Engineer: This site on Glc operon protein GlcG is mostly helical, with small hydrophobic side chains scattered among glutamines and charged residues. A binder has to cover the nonpolar patches while satisfying the polar groups around them.

The target sequence is: MQSKAVLSQNEVAQILLAARSEAQQQGWAVSIAVVDDGGHPLALERLDGCAPIGAYIATEKARSAALGRRETKGYEDMVNGGRTAFISAPLITSLEGGVPIVVEGQVVGAVGVSGVKAEQDAQVAKAGIAVL

The starting minibinder, 93 residues long, is: GLVTVIVVVNPQGKQRIFVTDDAINARFTEAYPRADRILGAVEGPEGVLELERDGRPVVRIRYRLLSEREGEDKHDEPATVFRLEAEVRFLDQ

Analyst: The structures and the changes in binding all come from computation, not from measurement. Each mutant is compared with the current lead, initially the starting design.

Engineer: What do the binder swaps I17->A and P33->I do together?

Analyst: They give a large predicted loss. I17, on strand 2, and P33, on helix 1, each only graze target Q25. The mutant cannot be placed reliably, and such light contacts do not explain the drop.

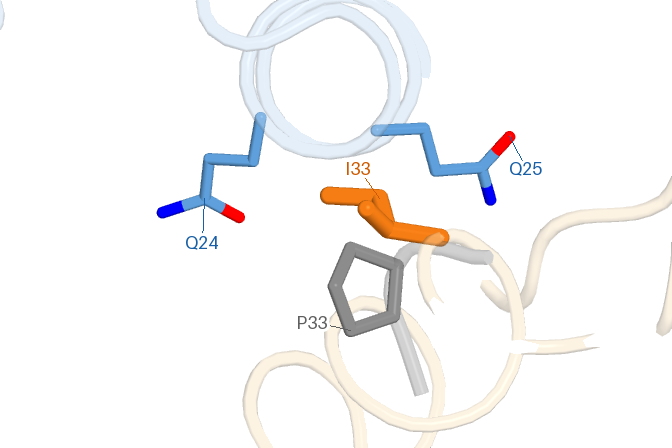
P33->I near target Q24 and Q25, with the old side chain in gray, the new one in orange and target residues in blue. Dashes in these pictures mark polar contacts in a single prediction; the discussion ignores those that don't recur across predictions.

Engineer: How about K74->A?

Analyst: Predicted affinity is essentially unchanged, so the lead keeps K74. This loop lysine forms a salt bridge with target E22 and lies against Q123, K126 and A127. Alanine retains Q123 and A127, while binder F18 loses contact with target S21. The salt bridge appears dispensable.

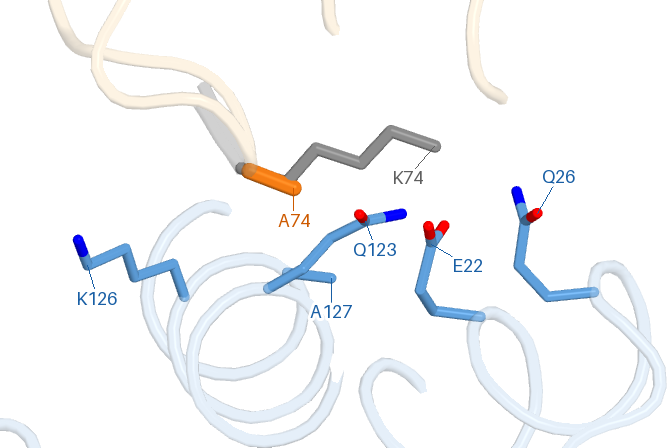
K74->A beside target E22, Q123, K126 and A127.

Engineer: And N25->Y with K74->H?

Analyst: That mutant scores far below the current lead. N25, on helix 1, hydrogen bonds to target S21, and a bulky tyrosine may not fit in its place. With no dependable model of the complex, I cannot separate that from the effect of histidine in the loop.

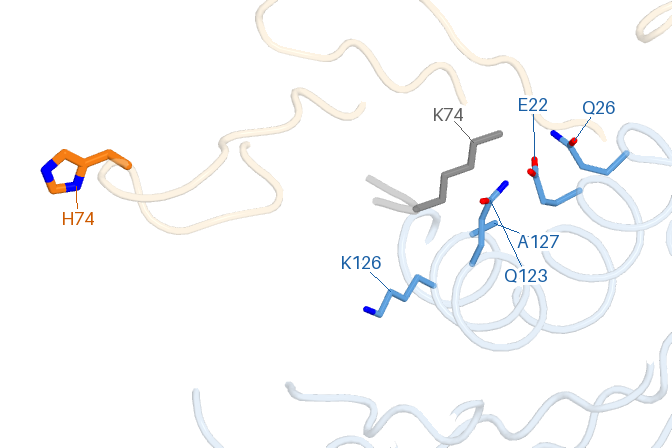
K74->H overlaid on the earlier design's pose, near target E22, Q123, K126 and A127.

Engineer: What if K74->D reverses the charge?

Analyst: The calculation strongly disfavors it, and leaves the binding geometry uncertain. Since alanine is tolerated, losing lysine is unlikely to be the cause. More plausibly, the new carboxylate is repelled by target E22.

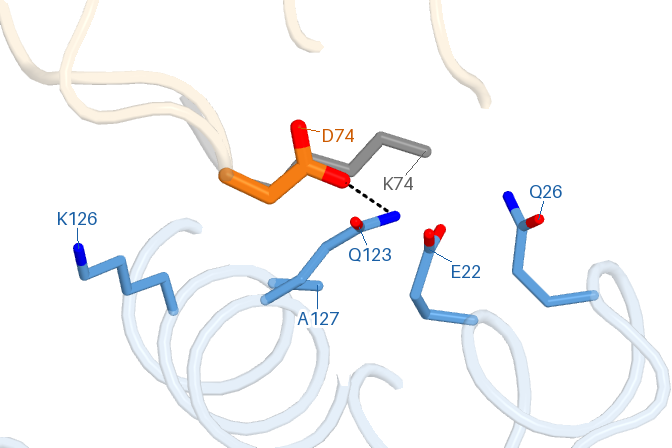
K74->D with target E22, Q123, K126 and A127.

Engineer: What happens with R83->V, on strand 6?

Analyst: Predicted affinity is much lower. The arginine hydrogen bonds to target Q14 and to the backbone of V131. Valine's short, nonpolar side chain can do neither, which may be why the mutant has no convincing placement.

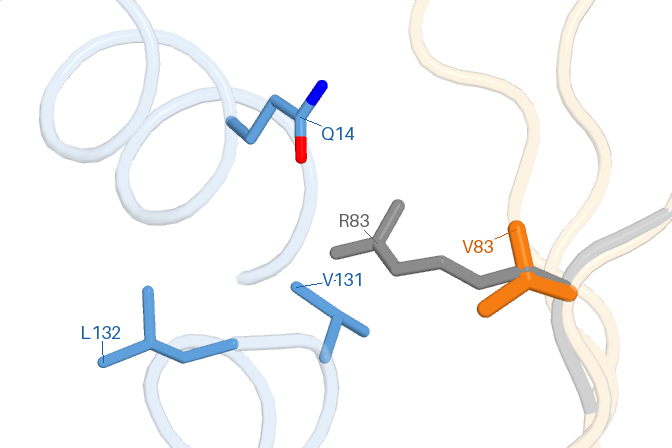
R83->V superposed on the earlier design's pose, near target Q14, V131 and L132.

Engineer: How does I6->V fare alongside R16->A?

Analyst: The pair is far inferior by the score. I6, on strand 1, rests on target V131, while R16, on strand 2, just reaches target Q26. Both swaps shorten a side chain and one removes a charge. Either could matter, and there is no trustworthy bound model to distinguish them.

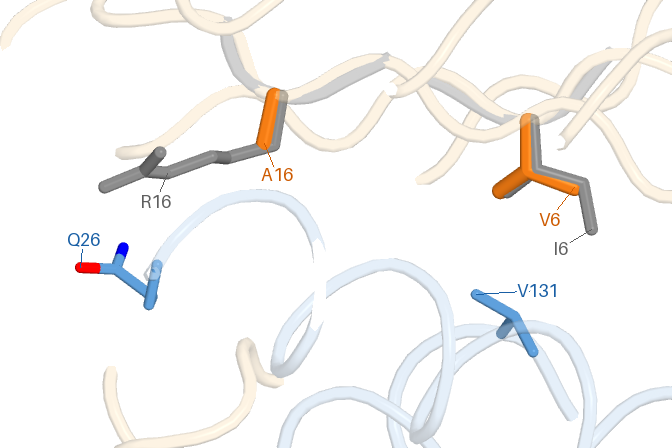
R16->A and I6->V laid onto the earlier design's pose, with target Q26 and V131.

Engineer: What about F18->V combined with T29->D?

Analyst: A large predicted loss follows, with the docking unresolved. Binder F18, on strand 2, covers target A18, S21 and V131, and T29, on helix 1, meets target Q24. The mutant shrinks a hydrophobic side chain and brings a charge to the interface at once, so neither swap can be blamed individually.

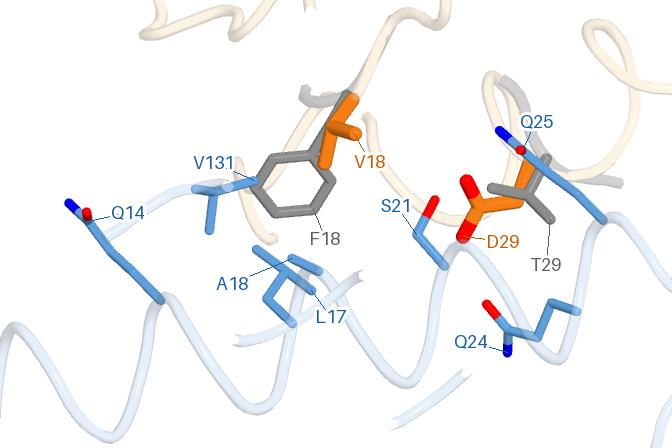
F18->V and T29->D on the earlier design's pose, near target A18, S21, Q24 and V131.

Engineer: Suppose T29->D comes with K74->P instead.

Analyst: This scores below the current lead. Aspartate may be costly to strip of water where threonine meets target Q24, and proline restricts the loop facing target Q123 and A127. Both ideas are tentative, since the mutant's position is uncertain.

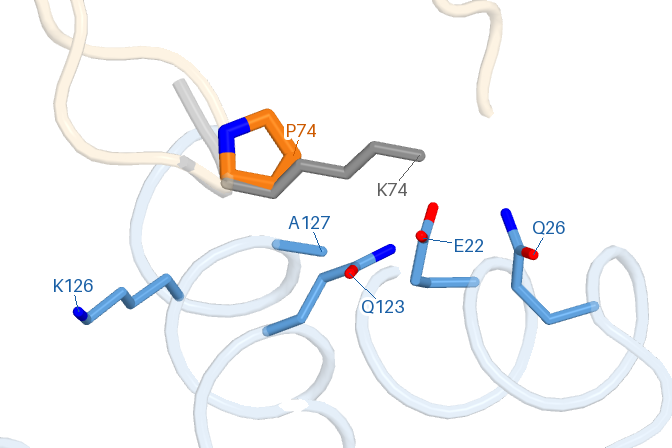
K74->P near target E22, Q123, K126 and A127.

Engineer: What does D76->Q do?

Analyst: It lowers predicted affinity. D76, on strand 6, sits near the like-charged target E71 but forms a salt bridge with target K126. Neutral glutamine would remove both the repulsion and the attraction. Its contacts cannot be assigned, but the result suggests that the attraction matters more.

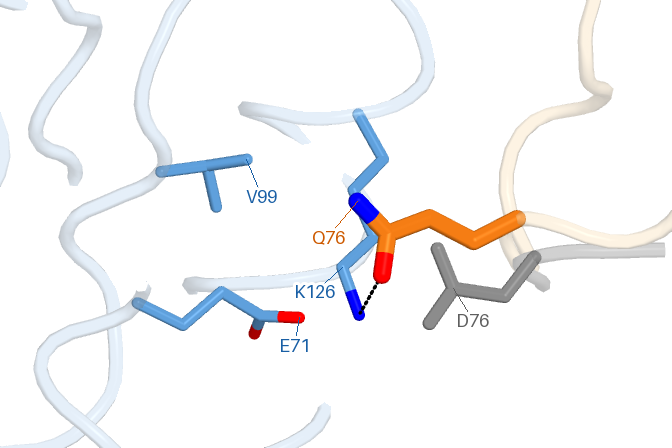
D76->Q with target E71, V99 and K126.

Engineer: And R83->Q?

Analyst: It is strongly disfavored by the calculation, and no reliable complex emerges. Glutamine can donate hydrogen bonds, but it is shorter than arginine and uncharged. Taken with valine, this suggests that engaging target Q14 and the V131 backbone takes arginine's reach, its charge, or both.

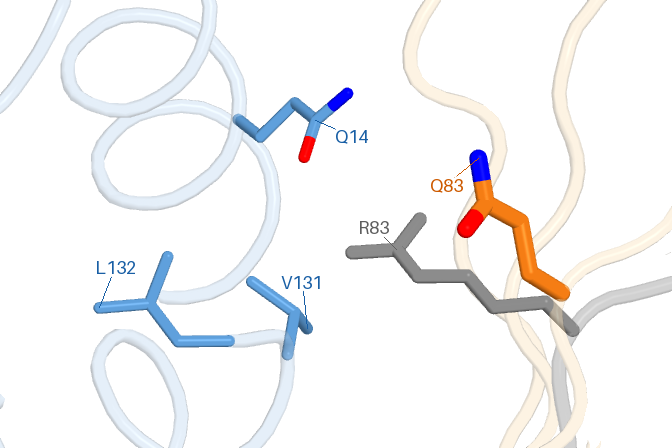
R83->Q beside target Q14, V131 and L132.

Engineer: How does P33->R compare?

Analyst: It brings a predicted gain and becomes the current lead. Proline only brushes target Q25, whereas the longer arginine lies against it. Binder T29 also gains packing and a hydrogen bond with target S21, as binder F18 loses its S21 contact. Replacing proline may help helix 1 settle against the target.

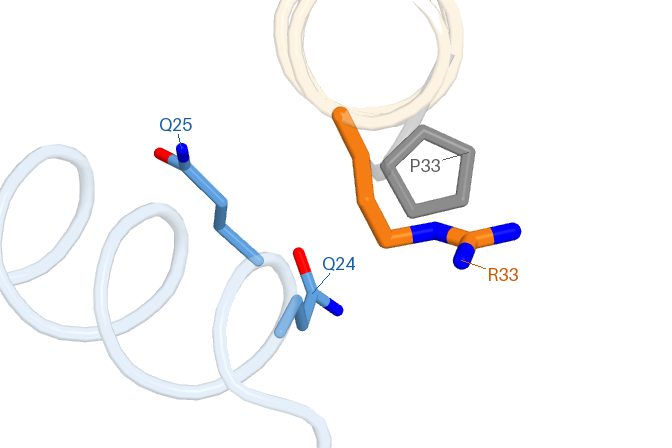
P33->R next to target Q24 and Q25.

Engineer: With R33 in place, what do D22->V and T29->S do?

Analyst: Together they score far below the new lead. Binder D22, in a loop, skims target L17 and R20, and valine removes its charge. Serine keeps the hydroxyl that T29 offers target S21 but lacks the methyl group, which may help with packing. The model is too uncertain to say which matters.

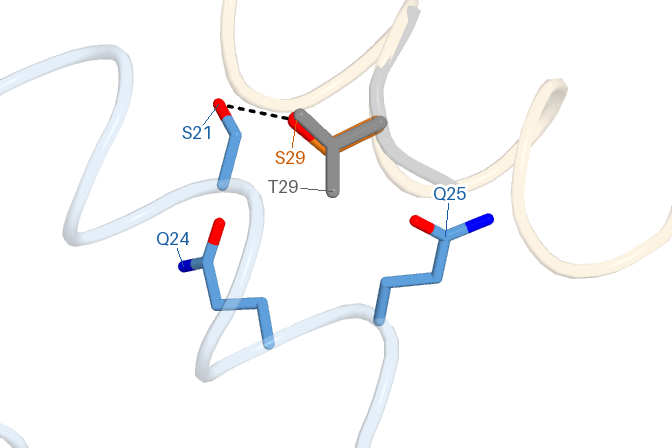
T29->S with target S21, Q24 and Q25.

Engineer: What about V8->I plus R33->F?

Analyst: Predicted affinity falls sharply. V8, on strand 1, makes only marginal contact with target A130, while R33 lies against target Q25. A rigid aromatic ring may suit that polar neighbor poorly, or isoleucine may crowd its surroundings. No credible bound arrangement is available to settle it.

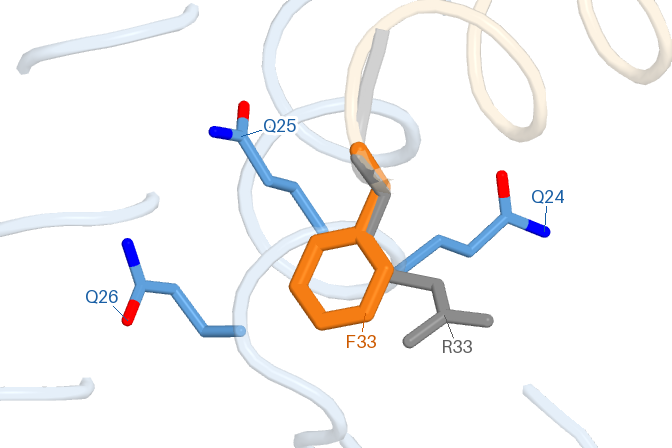
R33->F overlaid on the earlier design's pose, near target Q24, Q25 and Q26.

Engineer: What is the effect of F18->L?

Analyst: It is far inferior by the score. Phenylalanine sits against target A18 and V131, whereas leucine only grazes A18, S21, Q25 and A127 and loses V131. Being hydrophobic is apparently insufficient if the side chain does not meet that patch closely.

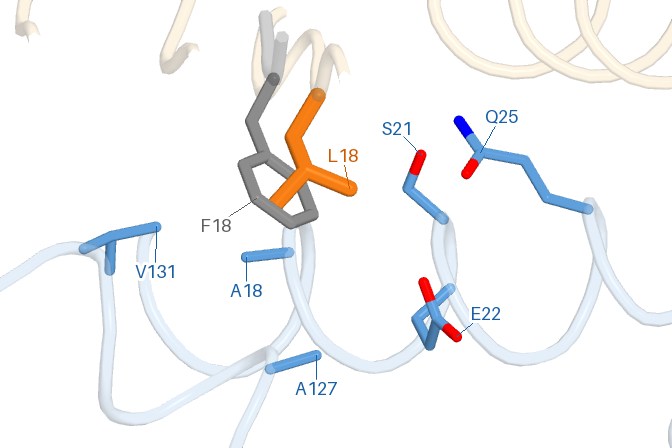
F18->L among target A18, S21, Q25, A127 and V131.

Engineer: And N25->A together with T29->V?

Analyst: That is a large predicted loss. Alanine keeps the asparagine's contact with target L17, and valine touches target S21 and Q24, but neither side chain can hydrogen bond to S21 as the originals do. Covering that hydroxyl without a partner is a plausible cost, though each swap's share is unknown.

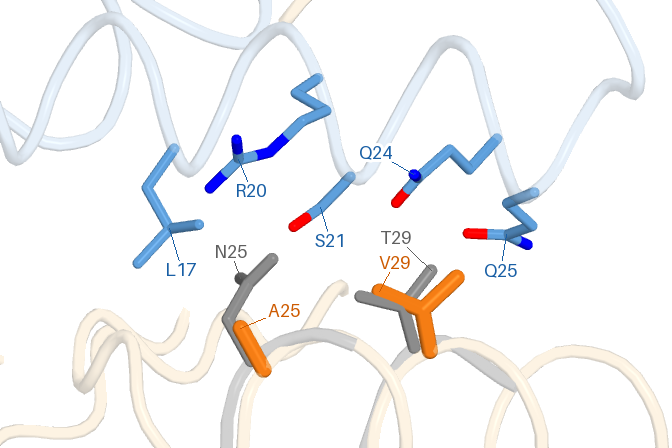
T29->V and N25->A near target L17, S21 and Q24.

Engineer: What does F18->V do by itself?

Analyst: It scores far above the current lead and replaces it. Valine keeps the contacts with target A18 and V131. Binder R16 gives up a hydrogen bond to target Q25, bonds to the backbones of target A18 and A127, and rests against A127. The compact valine may make room for that arrangement. This casts suspicion on T29->D in the earlier pairing, although that mutant also lacks R33.

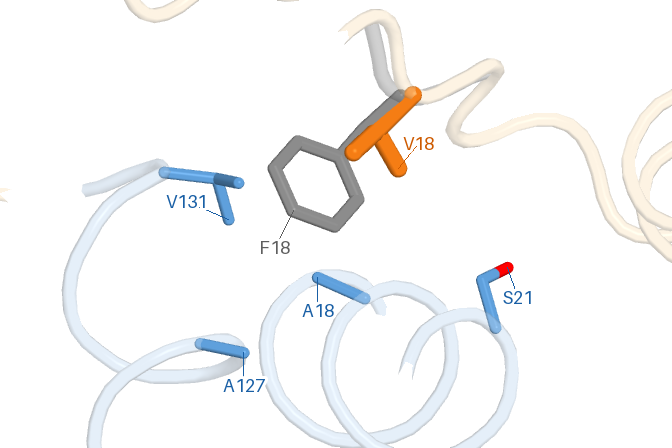
F18->V with target A18, S21, A127 and V131.

Engineer: On the lead carrying V18 and R33, how do T20->Q and E72->L fare?

Analyst: The calculation favors the pair, and both are carried forward. At loop position 20, glutamine keeps threonine's contact with target Q14 and adds a hydrogen bond to its backbone. Position 72, on strand 5, only skims target A130 before and after, and binder N25 loses its bond to target S21. The new hydrogen bond may help, but so may removing the glutamate's charge.

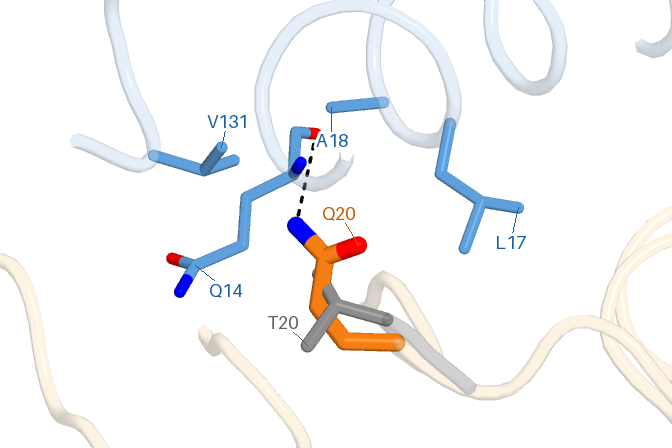
T20->Q beside target Q14, L17, A18 and V131.

Engineer: What about V18->L in that setting?

Analyst: Predicted affinity is lower, so valine stays. Leucine holds target A18 but again loses V131. Binder N25 regains its bond to target S21, while the backbone of binder A26 loses one to target Q24. Leucine scores below both the larger phenylalanine and the smaller valine in their respective comparisons, so shape probably matters more than size alone.

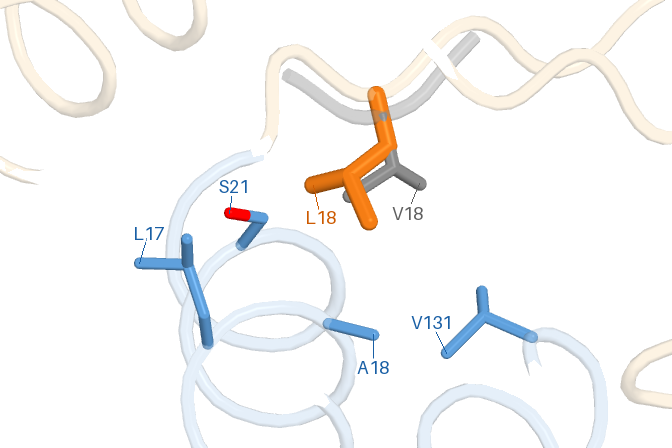
V18->L near target L17, A18, S21 and V131.

Engineer: Which design ranks highest overall?

Analyst: The one carrying F18->V, T20->Q, P33->R and E72->L. It scores far above the start, and its interface is modelled with confidence.

Its sequence is: GLVTVIVVVNPQGKQRIVVQDDAINARFTEAYRRADRILGAVEGPEGVLELERDGRPVVRIRYRLLSEREGLDKHDEPATVFRLEAEVRFLDQ

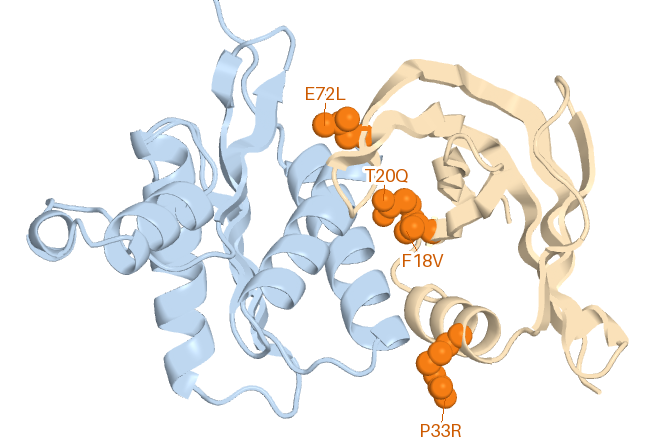
The whole final complex, with the target in pale blue, the binder in pale orange and side chains that differ from the start as orange spheres.

Engineer: So what does this target want from a binder?

Analyst: The predictions favor a closely fitted hydrophobic center surrounded by polar partners. Binder V18 covers target A18 and V131, with binder I6 also against V131. Long polar side chains reach the target's backbone: R16 at A18 and A127, Q20 at Q14, R69 at A130 and L132, and R83 at V131. Of those, only R83 is tested by single swaps, and arginine is strongly preferred.

Along helix 1, the predictions favor a hydrogen-bond partner for target S21, supplied by T29, and arginine at position 33 against target Q25. They also favor an acidic side chain at position 76, facing target K126. Position 74 accepts lysine or alanine.

The calculations argue against aspartate at binder position 74 near target E22, leucine at 18, a shorter neutral residue at 83, and leaving target S21 without a polar partner. Swaps disfavored only in pairs remain open questions, because the same swap can score very differently in another setting.